The chemical problem at this site on an HPr family phosphocarrier protein from Eubacteriales is to cover exposed hydrophobic helix side chains while accommodating the polar groups around them. The binder is a nanobody, numbered sequentially along its chain. Every structure and binding effect described here is computed, not measured.

Target: MVTRRIRLETINDVKSFNTKAIHCPYELDLVSGRYKIDGKSIMGIFSLDLSQPIELHLYCEENDPVVKEFDEFAV

Starting nanobody: QVQLQESGGGLVQAGGSLRLSCAASGSTDNIRAMGWYRQAPGKQRELVAVINSRRRLYADSVKGRFTISRDNAKNTVYLQMDSLRPEDTAVYYCNAFEQSSPTDLYWGQGTQVTVSS

This is the structural model for those sequences.
């Protein structure tokens, strides 16, 4: 499992992230405090506190090239 | 289960205003976010606005003209639509996201908004 700290500030950030997430072959979760949601669920993403960085949990190997798809959101 | 009921749609001239309401009933304690989508004829349904406990977010096409708000005592979400344009003509749908539901989204039946020039 790969973890990354990301920031999704605008509706466009959320839409861009979700588009990449739904095409990702692996499961992925977003974690904010006690809440963990399926990152492929756009309204689930909107249910989180997006005013702060959140944690991406990507269920792949550390060296998988898919990890780079999410670098644009990293903080 | 959650039921959503939209109201407030209608016919209005360009430049006018409407206020949509979405009343939530049933088991509403686990609703984490509510939103408004719209669908114009021949187009895909698009997100208009979202509200959660922390933020209100808007599509670029409506930012500055539309305001989403919530009355927690009434379990009701509103969409104040000002400076309406003919391109805002659509069926407007309310939705709600419920944490831990087998169905993570609930949809209302829609309310028609028609903006004439």
């Amino acid at each position: 499992m790969v973890t990354r700290r990301i920031r999704l500030e605008t509706i466009n950030d959320v839409k861009s992230f979700n588009t990449k997430a739904i095409h990702c072959p692996y499961e992925l979760d977003l974690v904010s405090g006690r809440y963990k949601i399926d990152g492929k669920s756009i309204m689930g993403i909107f249910s989180l506190d997006l005013s702060q960085p959140i944690e991406l949990h990507l269920y792949c190997e550390e060296n998988d090239p898919v990890v780079k798809e999410f670098d644009e959101f990293a903080v | 289960q959650v039921q959503l009921q939209e109201s407030g749609g209608g016919l209005v001239q360009a430049g006018g205003s409407l206020r949509l309401s979405c009343a939530a009933s049933g088991s509403t304690d686990n609703i984490r976010a509510m939103g408004w989508y719209r669908q114009a004829p021949g187009k895909q349904r698009e997100l208009v606005a979202v509200i959660n406990s922390r933020r209100r977010l808007y599509a670029d096409s409506v930012k500055g003209r539309f305001t989403i708000s919530r009355d927690n005592a009434k379990n009701t979400v509103y969409l104040q639509m000002d400076s309406l344009r003919p391109e805002d003509t659509a069926v407007y749908y309310c939705n709600a996201f419920e944490q831990s539901s087998p169905t993570d989204l609930y949809w209302g039946q829609g309310t028609q908004v028609t903006v004439s020039s």

Initially, the nanobody's CDR2 and nearby framework cover target Ile11 and Phe46, CDR3 and framework Tyr37 meet target Met43, and CDR1 reaches target Ser47. Each design is made from, and compared with, the best so far, called the template. All mutations are in the nanobody.

## Design 1: R32Y

For the R32Y variant, predicted binding deteriorates. In CDR1, Arg32 lies against target Tyr35 and Ser47 and hydrogen-bonds to the Ser47 backbone. Tyrosine yields no reliable complex, perhaps because a rigid ring cannot reproduce arginine's flexible reach.

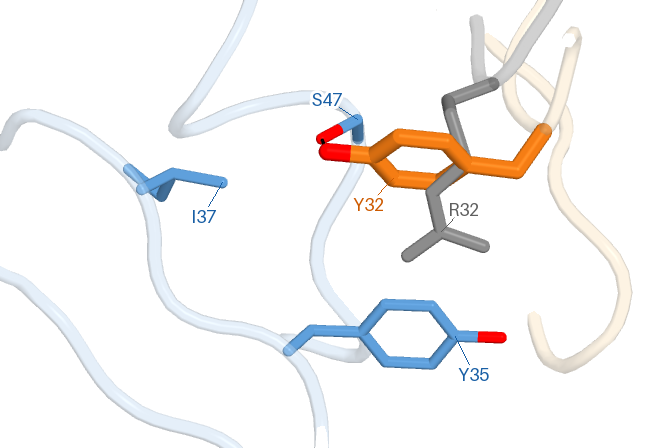
R32Y near target Tyr35, Ile37 and Ser47, with the old side chain gray, the new one orange and target residues blue. These views use one predicted model apiece and draw its polar contacts as dashes; only those that persist from model to model count as bonds in the text.

## Design 2: R55M

In the R55M variant, modeled recognition of the target is better. Arg55 in CDR2 hydrogen-bonds to the backbone of target Glu9 and touches Ser51, whereas methionine settles against target Thr10, Ile11 and Phe46. Covering this largely nonpolar patch apparently outweighs losing both that bond and the salt bridge from binder Arg54 to target Asp49. This becomes the template.

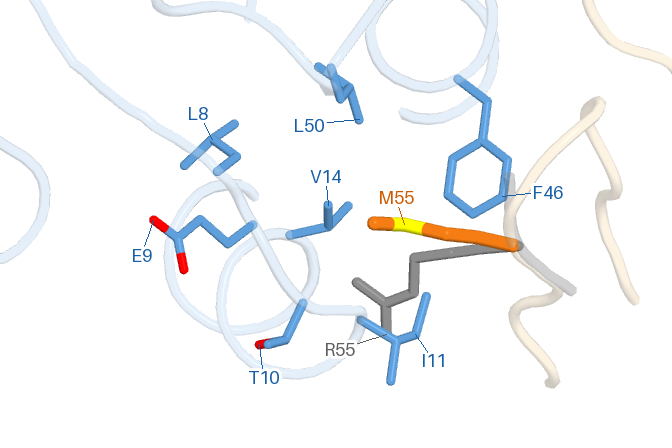
R55M near target Glu9, Thr10, Ile11 and Phe46, with the old binder overlaid on the new pose.

## Design 3: N95L

Checked in silico, N95L looks like a downgrade. Both side chains at this CDR3 position contact target Met43, but with leucine, binder Tyr37 loses its own Met43 contact. The added hydrophobicity may come at the expense of neighboring packing, and Asn95 stays.

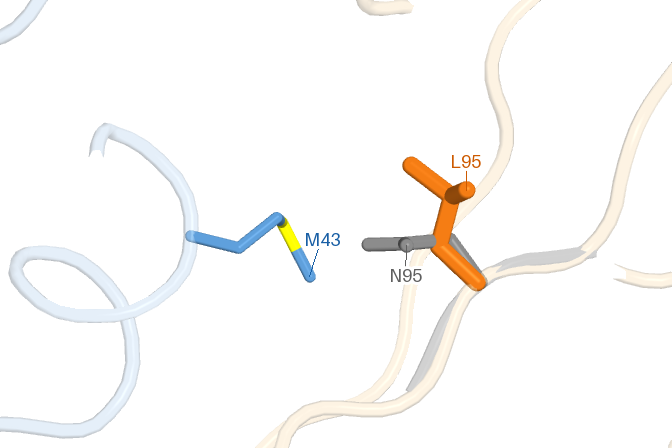
N95L beside target Met43, with the old binder overlaid on the new pose.

## Design 4: R56V

R56V probably makes no real difference to predicted affinity. Arginine and valine alike only graze target Ile11 and Phe46, so this CDR2 side chain seems to contribute little. The template keeps Arg56.

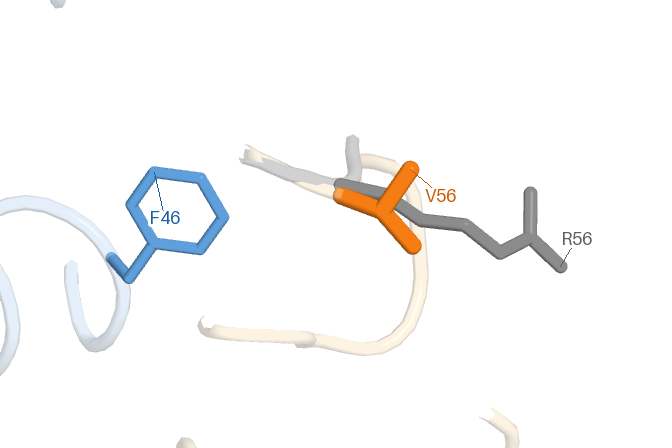
R56V near target Phe46.

## Design 5: R54K+Q99L+S100G

When R54K+Q99L+S100G is modeled, the complex is greatly stabilized. In CDR3, Leu99 retains glutamine's contacts with target Tyr35 and Ser47 but gives up a hydrogen bond to the Ser47 backbone. Gly100 brushes Tyr35, where serine had no lasting contact, and CDR2 Lys54 skims target Ser51 as arginine did. Leucine may suit the aromatic ring and glycine may let the loop settle, but their shares cannot be separated. All three enter the template.

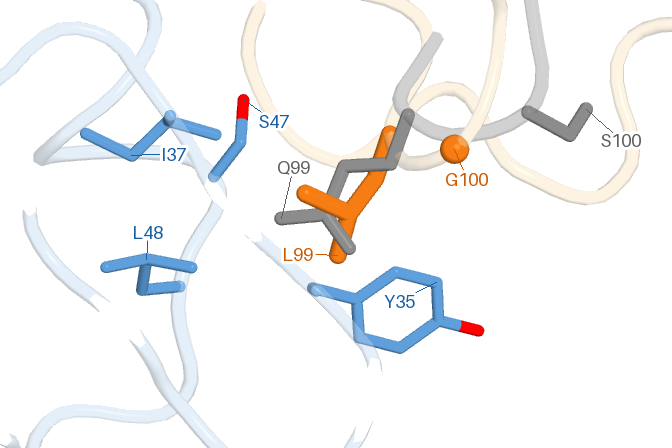
Q99L and S100G near target Tyr35, Ile37, Ser47 and Leu48.

## Design 6: A33L+N52E+L57S

For A33L+N52E+L57S, predicted binding deteriorates sharply, with no dependable pose. All three template residues touch target Phe46: Ala33 also meets Ser47, Asn52 hydrogen-bonds to the Phe46 backbone, and Leu57 reaches Ile11 and Lys15. Crowding, loss of a hydrogen-bond donor and reduced hydrophobic cover could each contribute.

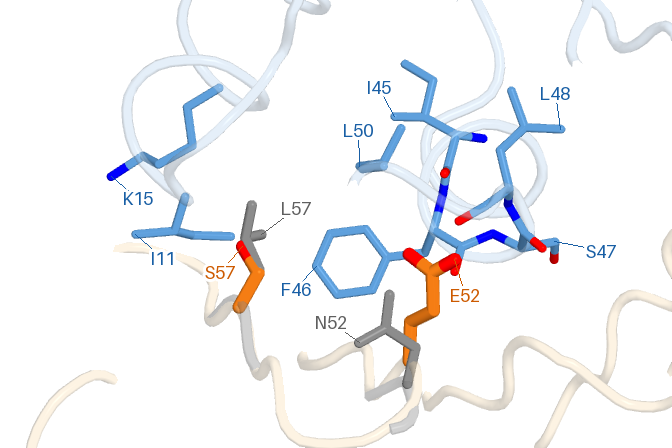
L57S and N52E near target Ile11, Lys15 and Phe46, with the variant overlaid on the template pose.

## Design 7: M55W+A96H+F97P

In M55W+A96H+F97P, computed recognition is much poorer. Trp55 adds target Glu9, Thr10 and Leu50 to methionine's Ile11, Val14 and Phe46. In CDR3, however, Pro97 loses target Ile37, His96 loses alanine's faint Met43 contact, and binder Asn95 and Leu105 both leave Met43. Disrupted CDR3 packing may outweigh anything tryptophan offers.

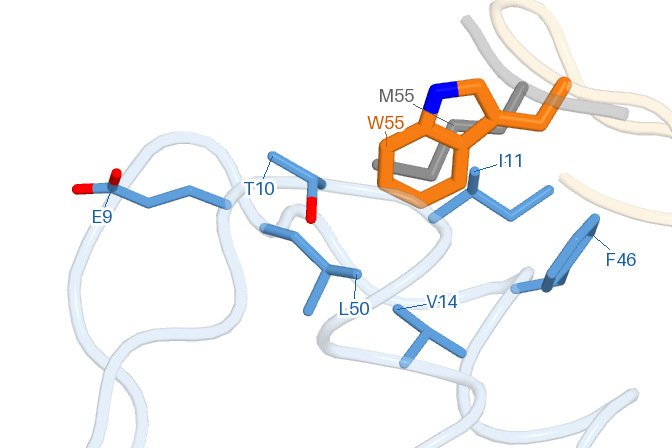
M55W among target Glu9, Thr10, Ile11, Val14, Phe46 and Leu50.

## Design 8: K54R+F97Y+L99R

In silico, K54R+F97Y+L99R looks like a major downgrade. Arg54 remains peripheral, and Tyr97 keeps phenylalanine's target partners, Ile37, Met43, Gly44 and Ser47. Arg99 holds Tyr35 but loses Ser47, as does binder Ala33, while framework Leu47 gains target Ile42. Extra polarity in CDR3 may be costly against this surface.

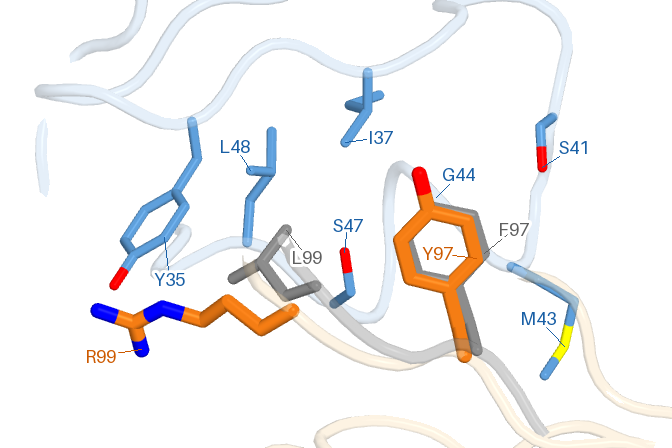
F97Y and L99R near target Tyr35, Ile37, Met43 and Ser47.

## Design 9: A33T+L57F+F97Q

A33T+L57F+F97Q probably brings a large loss in predicted affinity. Thr33 adds hydrogen bonds to target Phe46 and Ser47, and binder Phe57, Leu47 and Val50 all gain target Ile42. Yet Gln97 loses target Ile37 and Ser47, and binder Leu105 leaves Met43. The new contacts apparently fail to compensate for thinner CDR3 packing.

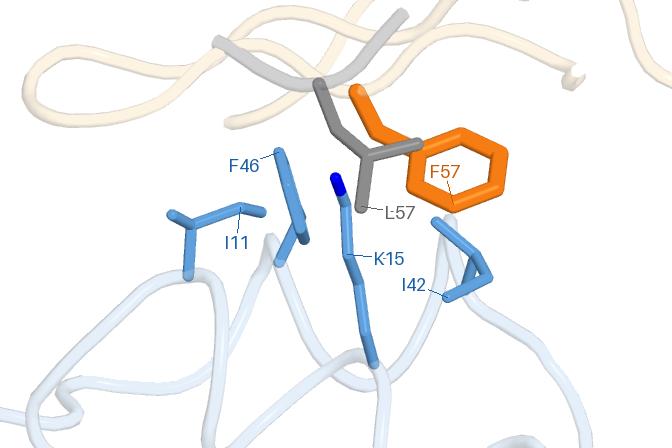
L57F beside target Ile11, Lys15, Ile42 and Phe46.

## Design 10: R32L+R56K+F97L

When R32L+R56K+F97L is modeled, the complex is strongly destabilized and has no trustworthy arrangement. Position 56 tolerates valine, so suspicion falls more on Arg32 and Phe97, which both rest on target Ser47 in the template. Leucine offers neither the former's reach nor the latter's flat face.

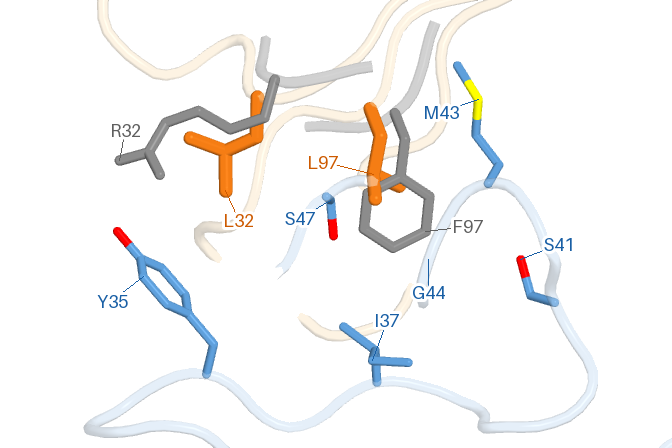
F97L and R32L near target Tyr35, Ile37, Met43 and Ser47.

## Design 11: I51V+R56H+L99R

For I51V+R56H+L99R, predicted binding deteriorates greatly. In CDR2, Val51 and His56 stay as marginal as their predecessors. Arg99 keeps target Tyr35 and Ser47 and adds a hydrogen bond to the Ser47 backbone, while binder Ala33 loses Ser47. These small shifts do not explain so large a drop.

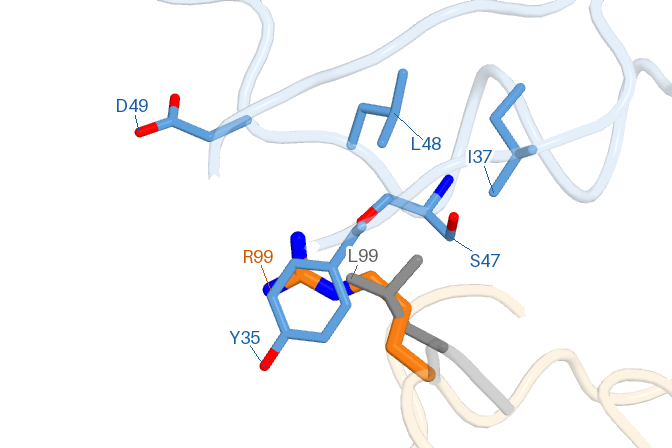
L99R near target Tyr35, Ile37 and Ser47.

## Design 12: L57F

In the L57F variant, modeled recognition is poorer. Phenylalanine keeps leucine's contacts with target Ile11, Lys15 and Phe46 and adds Ile42. Touching more residues does not help here, possibly because the ring fits less comfortably. This mutation may also account for part of design 9's loss.

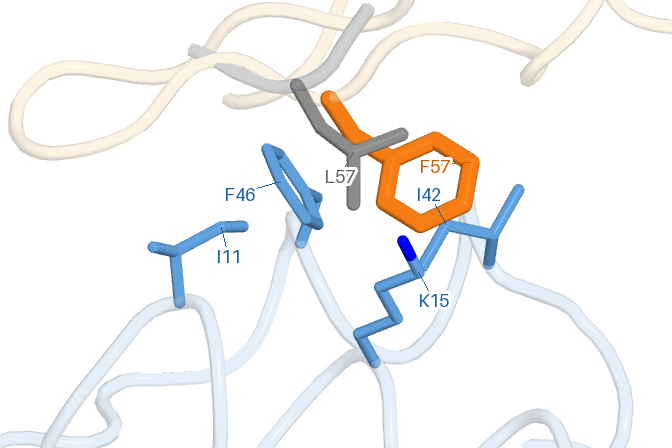
L57F against target Ile11, Lys15, Ile42 and Phe46.

## Design 13: N52F+K54Y+L99F

Checked in silico, N52F+K54Y+L99F looks like a severe downgrade, and no convincing pose emerges. Phe52 cannot supply asparagine's side-chain hydrogen bond to the target Phe46 backbone. Rings at peripheral position 54 and at 99, beside target Tyr35, add bulk that may also interfere.

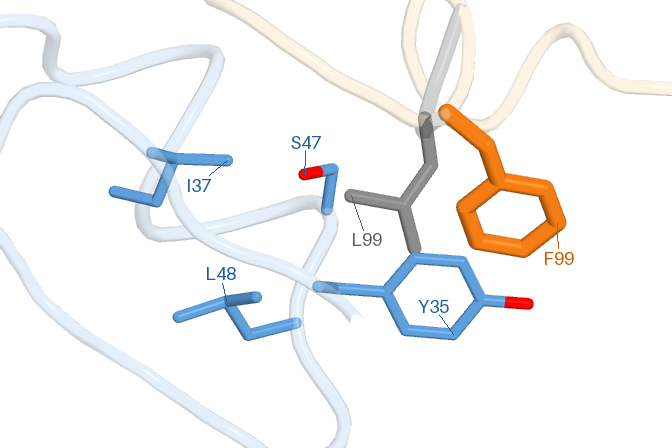
L99F near target Tyr35, Ile37, Ser47 and Leu48.

## Design 14: V50Y+N95Y+F97L

V50Y+N95Y+F97L probably means a steep fall in predicted affinity, and the binder's placement is uncertain. Val50, Asn95 and Phe97 all contact target Met43 in the template. Two tyrosines could overfill that space while leucine reshapes its wall.

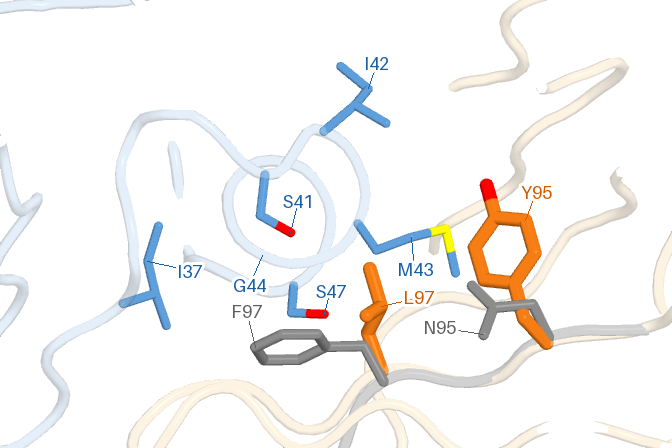
F97L and N95Y near target Ile37, Met43 and Ser47, with the variant overlaid on the template pose.

## Design 15: I51K+N52K+A96P

Modeling I51K+N52K+A96P gives a greatly destabilized complex with no reliable geometry. Ile51 and Ala96 hardly meet the target, so lysine and proline there may disturb the nanobody itself. Lys52 also puts a long, charged chain where asparagine fits against target Phe46.

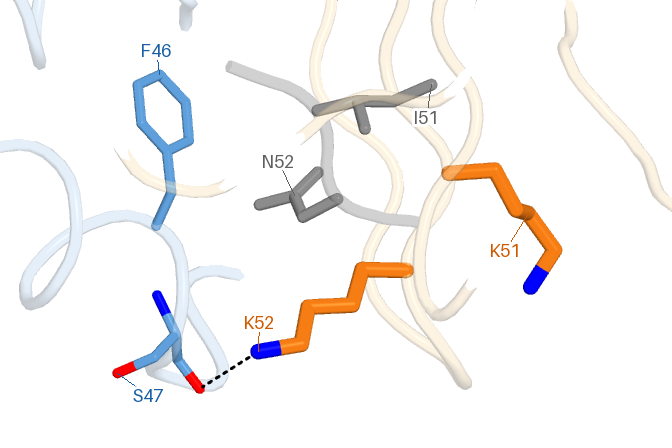
N52K and I51K near target Phe46 and Ser47.

## Design 16: G35S+R56Y+F97T

For G35S+R56Y+F97T, predicted binding deteriorates badly, leaving no credible pose. Gly35 in CDR1 only brushes target Met43, and Arg56 is similarly marginal. A plausible cause is threonine's inability to span target Ile37 to Ser47 as Phe97 does, though it is not tested alone.

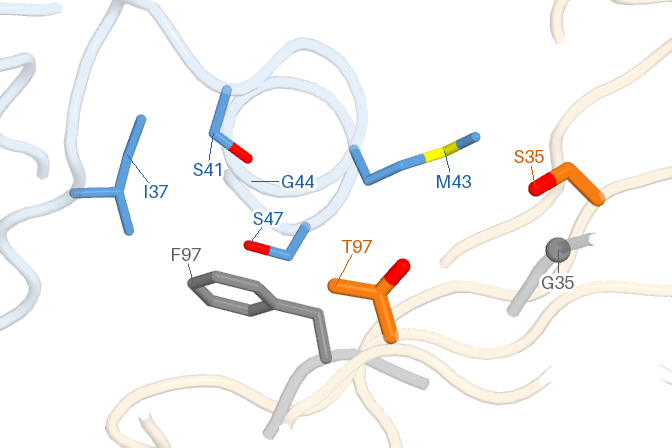
F97T and G35S near target Ile37, Met43, Gly44 and Ser47.

## Design 17: N95S+F97L+L99F

In N95S+F97L+L99F, computed recognition is far poorer. Ser95 scarcely reaches target Met43, Leu97 loses Ile37 and Gly44, and Phe99 keeps Tyr35 but loses Ser47. CDR3 covers less of the target at all three positions, which likely explains the result.

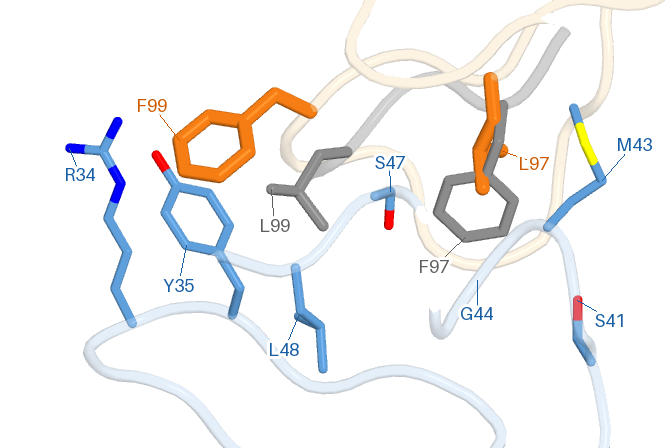
F97L and L99F near target Tyr35, Met43, Gly44 and Ser47.

## What the target asks of a binder

The best design is design 5, carrying R54K+R55M+Q99L+S100G. It has a confidently modeled interface and is predicted to bind far better than the starting nanobody.

Final nanobody: QVQLQESGGGLVQAGGSLRLSCAASGSTDNIRAMGWYRQAPGKQRELVAVINSKMRLYADSVKGRFTISRDNAKNTVYLQMDSLRPEDTAVYYCNAFELGSPTDLYWGQGTQVTVSS

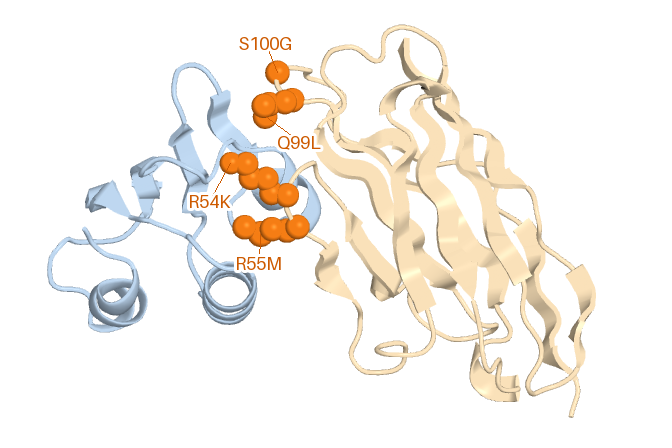
The final complex, with the target pale blue, the binder pale orange and the side chains that differ from the start as orange spheres.

The predictions favor closely fitted nonpolar cover of the target helices. Around target Ile11 and Phe46, that means flexible Met55 and aliphatic Leu57, with small Ala33 and Val50 alongside and Asn52 bonding to the target backbone. Target Met43 is enclosed by binder Tyr37, Val50, Asn95, Phe97 and Leu105. Toward target Tyr35 and Ser47, the favored set is Arg32, Leu99 and Gly100. Position 56 accepts valine as readily as arginine.

The predictions disfavor tyrosine at 32, leucine at 95 and phenylalanine at 57, each tested alone. Every design that replaces Asn52, Phe97 or Leu99 fares much worse, although always with other mutations present. Extra hydrogen bonds or contacts do not guarantee a predicted gain, so the safer course is to avoid adding them at the expense of the packing around target Met43 and Phe46.